Shaping a minibinder for a cyanobacterial UPF0235 protein

An exposed beta strand edge poses a double problem: a binder has to satisfy its backbone hydrogen bonds while fitting side chains around the neighbouring hydrophobic and polar groups. The target here was UPF0235 protein H7Z11_02255 from Leptolyngbyaceae, possibly just one domain of it. Binding was never measured, and every structure and outcome below came from a prediction model.

Target sequence: MSILSVKVKPNARQQAMLYEDDGSLTVQLKASPVDGKANQELIQLLAEAFDVPKASVRIKTGSASKLKRIEIDR

Starting binder, 78 residues: MERRVTYAGRDLTIRYRRRGDRWDVAVEVPGSPITYFFYLDERGRLLSPAAAAIMSRLHRDLLAAASEVVREAVAAEQ

Backbone model:
């Protein structure tokens, strides 16, 4: 089980993942932040990138914020 | 700078650029819409070793390929 600090940049042209030098993760998403679409894309992207089921990826805090705490069971 | 390398059975496109004391590296993986970015030192190591603890096996393979490219680029400057 891992807890990640993730900064989300929605409305991007491409999906991207950056390992920051402070140990956090910055993620670019194509989806807009409305109606939970960015959160849904974030979960799918992290599940794919870390090779885990979507159910293993949970937003712990910051659901309405660009700065999120994400739990990944792996 | 850009190189195409084969690592761990994957044909990767790796873009890299020195920014002072660090190297900015972008890795593109065939079949993936995600571009993976790393900040590496001149020895090809992550500037923050804490990030390594959360990496999947795929991400460690991408890092290893990026690291090799940086080490070769640094050697060529000498």

At the start, the binder's fourth strand paired with target Gln15, Met17 and Tyr19, while its helices and loops reached target Leu4, Ala49 and Phe50. Each step was made on the best design so far and compared with it.

Step 1 changed isoleucine 34 to alanine, in a binder loop that rested on target Ala16 and Leu45. The design ranked worse. Alanine reached only target Gln15, so the likely cost was leaving that small hydrophobic patch uncovered.

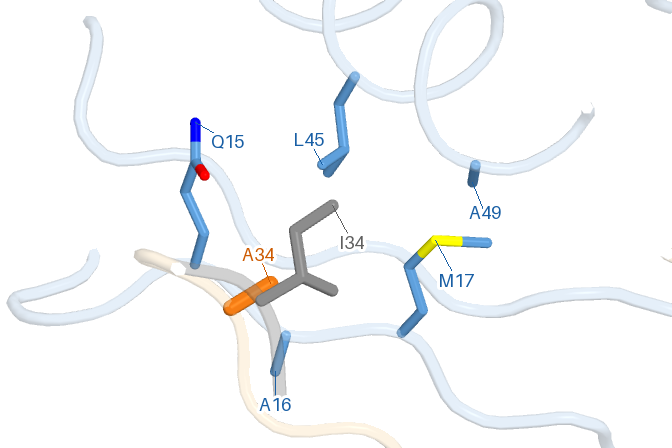
Isoleucine 34 to alanine near target Gln15, Ala16 and Leu45, with the old side chain gray, the new one orange and target residues blue. The close-ups each come from a single predicted structure, whose polar contacts are dashed; a bond that most other predictions lack is treated as absent in the text.

Step 2 combined proline 33 to alanine, isoleucine 34 to threonine and serine 48 to threonine. Pro33 had grazed target Gln15 and Glu48, Ile34 covered target Ala16 and Leu45, and Ser48 bonded to the target's Asp21 backbone. The result was a predicted loss. Thr34 hydrogen-bonded to target Gln15 but gave up target Leu45, while Thr48 kept its bond. Losing hydrophobic cover again was a plausible cause, though not an isolated one.

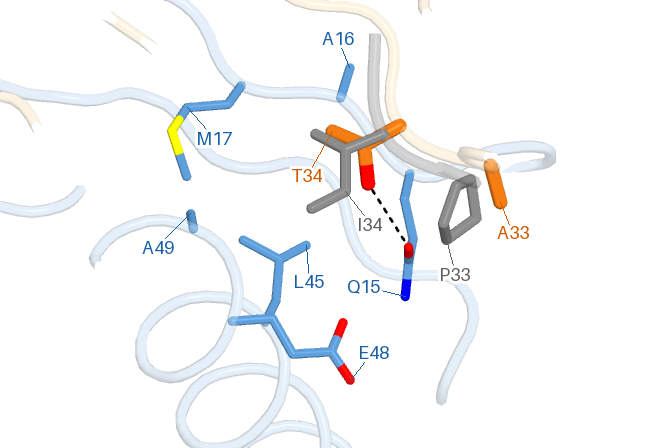
Isoleucine 34 to threonine and proline 33 to alanine, near target Gln15, Ala16, Leu45 and Glu48.

Step 3 took phenylalanine 37 to tyrosine. This strand residue lay against target Ala16 and Leu18 and made backbone bonds with target Met17 and Tyr19. The ranking hardly moved. Tyrosine kept all those contacts, and its hydroxyl apparently added nothing useful.

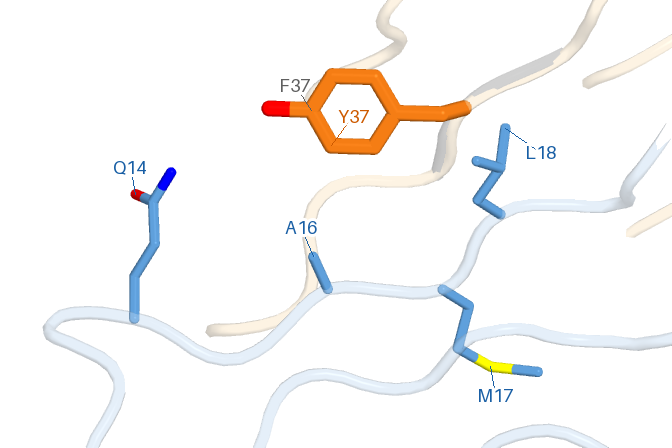
Phenylalanine 37 to tyrosine beside target Ala16, Met17 and Leu18.

Step 4 replaced the same ring over target Ala16 and Leu18, changing phenylalanine 37 to methionine. This ranked better and became the best design so far. Methionine kept both backbone pairings and the contact with target Leu18, but left target Ala16. A flexible chain may have fitted more comfortably than either ring, although no added contact explained the gain.

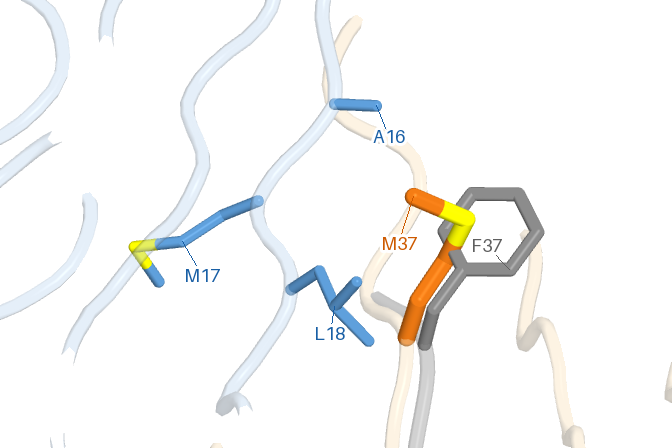
Phenylalanine 37 to methionine beside target Ala16, Met17 and Leu18.

Step 5 changed threonine 35 to isoleucine, where the binder strand paired with target Gln15 and Met17 and touched target Ala16. It ranked about level and was not kept. Isoleucine added contact with target Gln14 and preserved the pairing, as might be expected of another beta-branched residue.

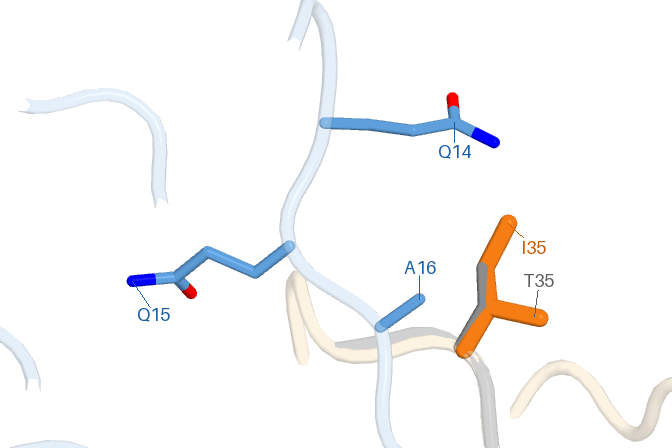
Threonine 35 to isoleucine beside target Gln14, Gln15 and Ala16.

Step 6 brought proline 33 to arginine, phenylalanine 38 to leucine and isoleucine 54 to glycine. The old residues had, respectively, brushed target Gln15, leaned on target Tyr19 and covered target Leu4. The combination ranked lower. Arg33 formed salt bridges with target Glu41 and Glu48, but Leu38 left target Tyr19 and Gly54 left target Leu4. Exposed salt bridges probably could not repay the lost packing, and glycine may also have loosened the binder's first helix.

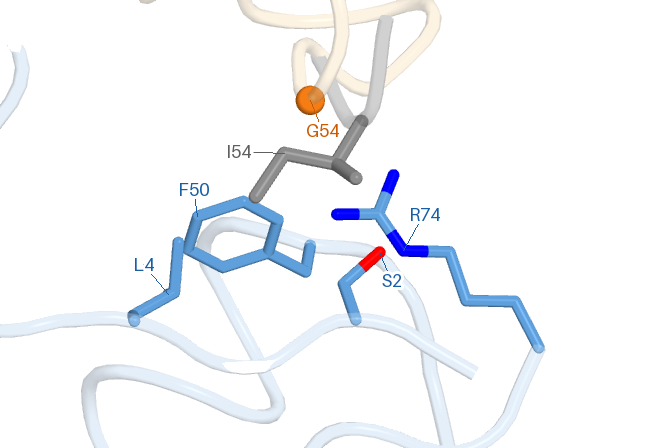
Isoleucine 54 to glycine near target Ser2, Leu4, Phe50 and Arg74.

Step 7 made three mutations: tyrosine 39 to valine, leucine 46 to glycine and isoleucine 54 to tyrosine. Tyr39 had spanned target Leu18, Glu20 and Asp21, Leu46 had no lasting target contact, and Ile54 sat on target Leu4. A predicted loss followed. Tyr54 kept that contact and added target Ser2 and a backbone bond to target Arg74, but Val39 only skimmed target Leu18. The shortened side chain at 39 was one suspect, and glycine's effect on the binder's fold was another.

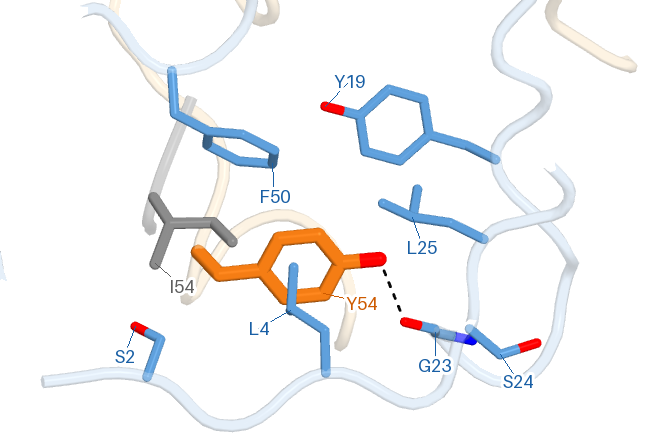
Isoleucine 54 to tyrosine near target Ser2, Leu4 and Phe50.

Step 8 changed arginine 22 to histidine, tyrosine 39 to methionine and methionine 55 to isoleucine. Binder Arg22 had no stable target contact, Tyr39 lay across target Leu18, Glu20 and Asp21, and Met55 touched target Tyr19. This design ranked far worse. Met39 lost target Leu18, and although Ile55 still touched target Tyr19, binder Ala51 no longer did. Packing seemed to have loosened in several places, with no single mutation clearly responsible.

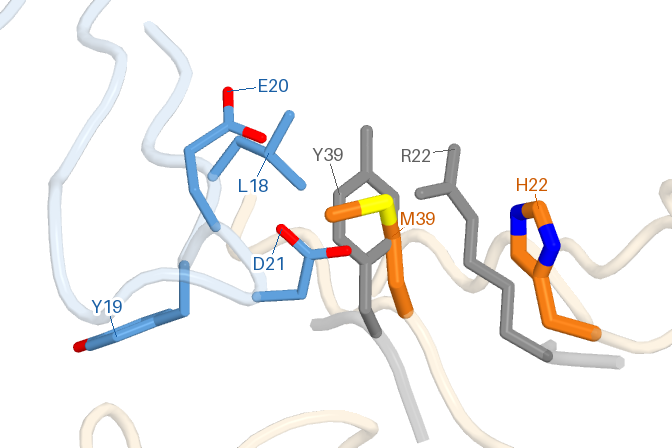
Tyrosine 39 to methionine and arginine 22 to histidine, with target Leu18, Tyr19, Glu20 and Asp21.

Step 9 took histidine 59 to tyrosine in the binder's second helix. Histidine had hydrogen-bonded to target Tyr19 and the target's Ala49 backbone, while touching target Phe50. The mutant ranked lower. Tyrosine lay against all three but made neither bond, and binder Tyr36 and Phe38 lost contacts. The larger ring probably could not place its polar group where this pocket needed one.

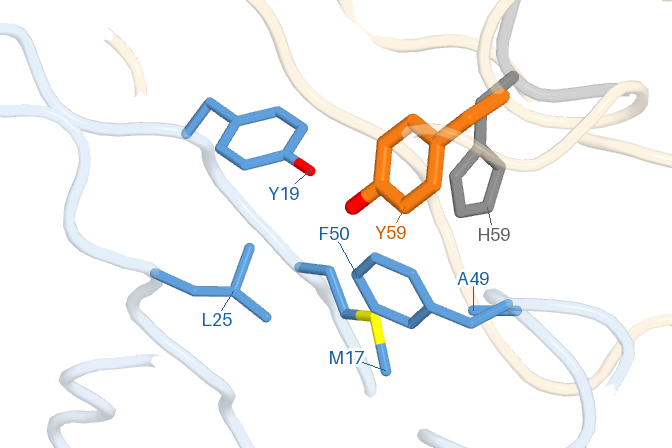
Histidine 59 to tyrosine among target Tyr19, Ala49 and Phe50.

Step 10 tested methionine 55 to isoleucine alone, at the loop position touching target Tyr19. It ranked worse, though by less than step 8. The contact survived, so the cause was unclear; a branched side chain may have suited the loop poorly.

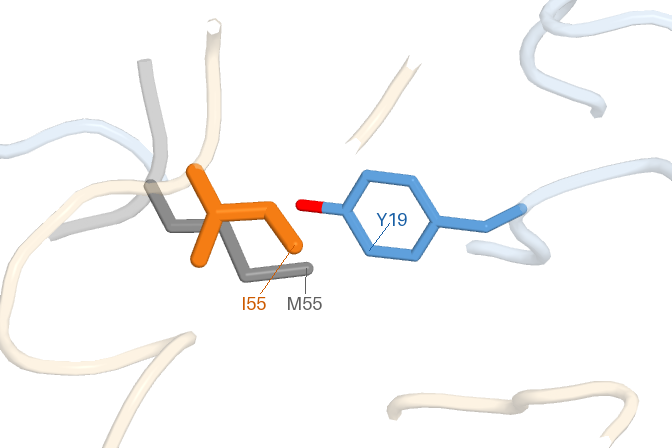
Methionine 55 to isoleucine beside target Tyr19.

Step 11 joined isoleucine 34 to valine, phenylalanine 38 to leucine and isoleucine 54 to methionine. Those positions had covered target Ala16 and Leu45, target Tyr19, and target Leu4, respectively. The outcome was a predicted loss. Yet all these contacts remained, and Met54 also reached target Ser2, Phe50 and Ile72. The contacts did not explain the result, a reminder that touching more residues need not mean fitting better.

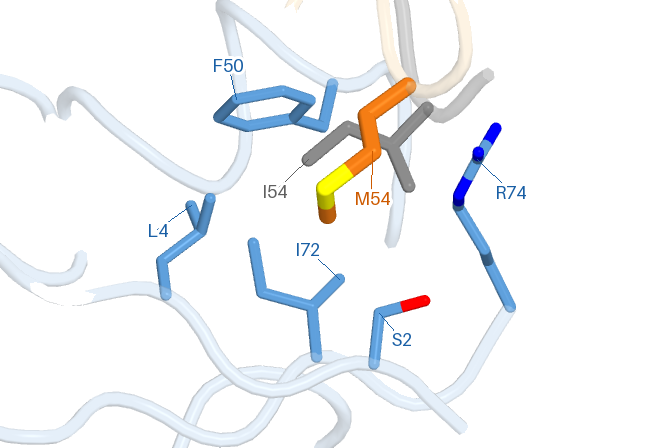
Isoleucine 54 to methionine near target Ser2, Leu4, Phe50, Ile72 and Arg74.

Step 12 changed serine 56 to alanine, in the binder loop against target Phe50. The design ranked lower. Alanine made no lasting target contact, and binder Tyr36 and Phe38 slipped off target Met17 and Tyr19. The hydroxyl may have helped position this loop and the packing around it.

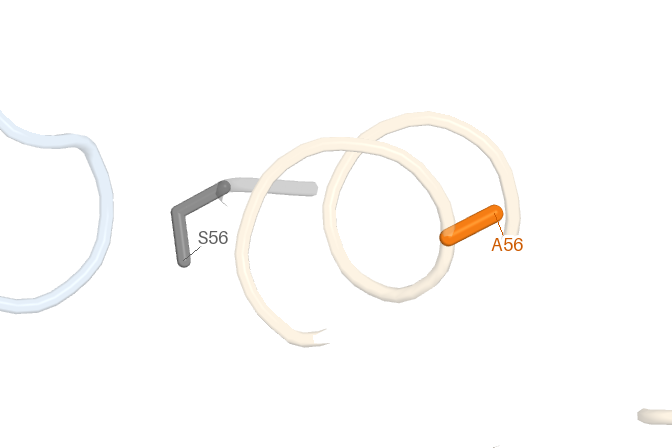
Serine 56 to alanine, with the old binder laid onto the new pose and no target residue near enough to draw.

Step 13 combined threonine 35 to isoleucine, methionine 37 to proline and histidine 59 to glutamine. Thr35 and Met37 had paired with the target strand, and His59 bridged target Tyr19 and Ala49. The predicted loss was large. Ile35 stayed paired, but Pro37 lost its backbone bonds with target Met17 and Tyr19, and Gln59 bonded only to target Tyr19. Proline has no backbone NH and distorts strands, making it the likeliest cause.

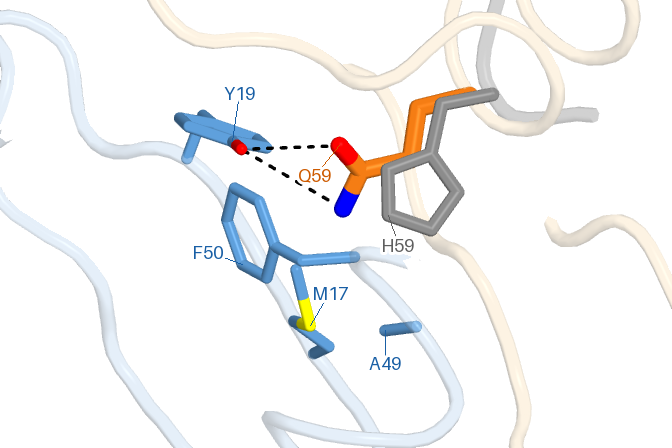
Histidine 59 to glutamine near target Met17, Tyr19, Ala49 and Phe50.

Step 14 tried glutamate 28 to aspartate with threonine 35 to isoleucine and histidine 59 to glutamine. Glu28 had no persistent target contact, Thr35 paired with target Gln15 and Met17, and His59 bonded to target Tyr19 and Ala49. This ranked far better, and all three mutations were carried forward. Gln59 kept both hydrogen bonds and nestled against target Met17 and Phe50, Ile35 reached target Gln14, and Asp28 made no steady contact. Binder Met55 gained a backbone bond to target Arg74, while Met37 lost its bond with target Tyr19. Glutamine's flexible amide may have fitted the pocket better, but only Ile35 had been tested alone, with no effect, so the credit could not be assigned.

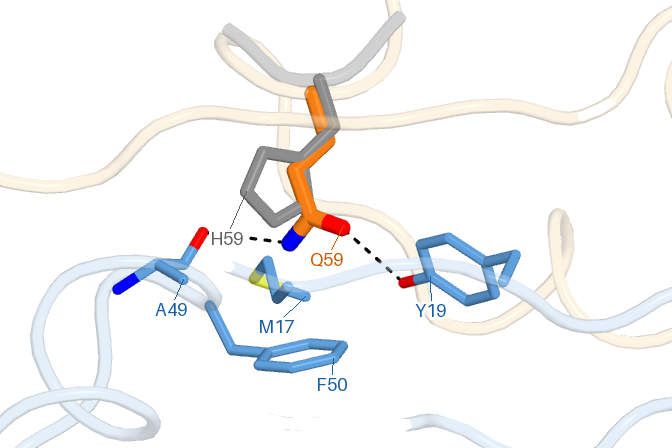
Histidine 59 to glutamine near target Met17, Tyr19, Ala49 and Phe50.

Step 15 changed serine 32 to aspartate, at a loop position that grazed target Glu48. The ranking was essentially unchanged, and the mutation was dropped. Aspartate held no steady target contact, perhaps sitting too far out for the like charges to matter.

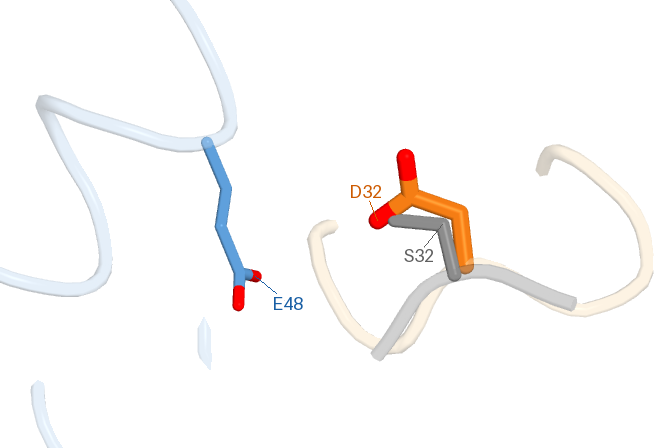
Serine 32 to aspartate near target Glu48.

Step 16 took serine 48 to threonine. Serine had touched target Asp21 and bonded to the target's Gly23 backbone. This too ranked about the same and was not kept. Threonine bonded instead to the backbone of target Glu20 and Asp21, suggesting that either hydroxyl could find a partner along this turn.

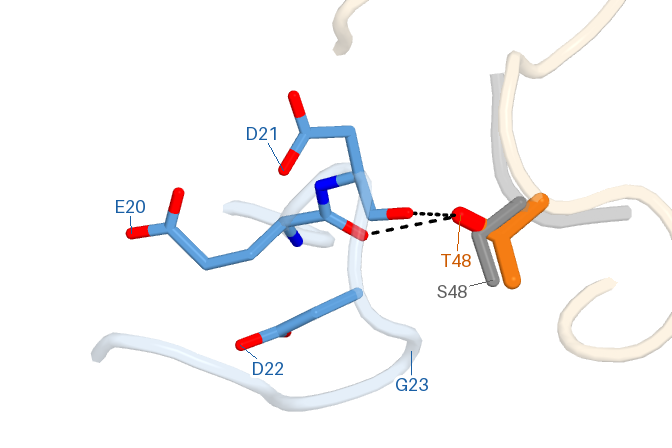
Serine 48 to threonine beside target Glu20, Asp21, Asp22 and Gly23.

The best design overall came from step 14, carrying Asp28, Ile35, Met37 and Gln59. It ranked far better than the start, with a confidently predicted interface.

Final binder: MERRVTYAGRDLTIRYRRRGDRWDVAVDVPGSPIIYMFYLDERGRLLSPAAAAIMSRLQRDLLAAASEVVREAVAAEQ

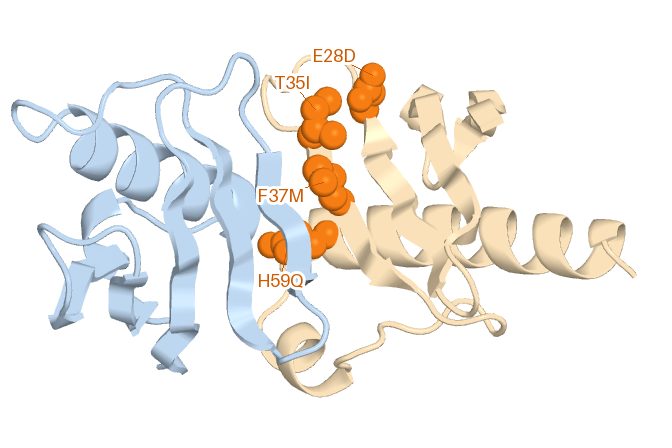
The final complex, with the target pale blue, the binder pale orange and side chains that differ from the start as orange spheres.

The predictions favored a binder strand paired with target Gln15 and Met17, with threonine or isoleucine at binder position 35 and flexible methionine at 37, over target Leu18. They favored hydrophobic cover around that strand: Ile34 on target Ala16 and Leu45, and Met55 on target Tyr19. Binder Phe38, Tyr39 and Ile54, on target Tyr19, Leu18 and Leu4 respectively, also seemed worth keeping, though they were only changed in combinations. Position 59 appeared to need a polar side chain able to bond to both target Tyr19 and the target's Ala49 backbone, supported by binder Ser56 beside target Phe50. Binder positions 32 and 48 tolerated the small polar swaps tried. The predictions argued against proline in the pairing strand, a bulky ring at 59, alanine at 34 or 56, and trading hydrophobic packing for surface polar contacts.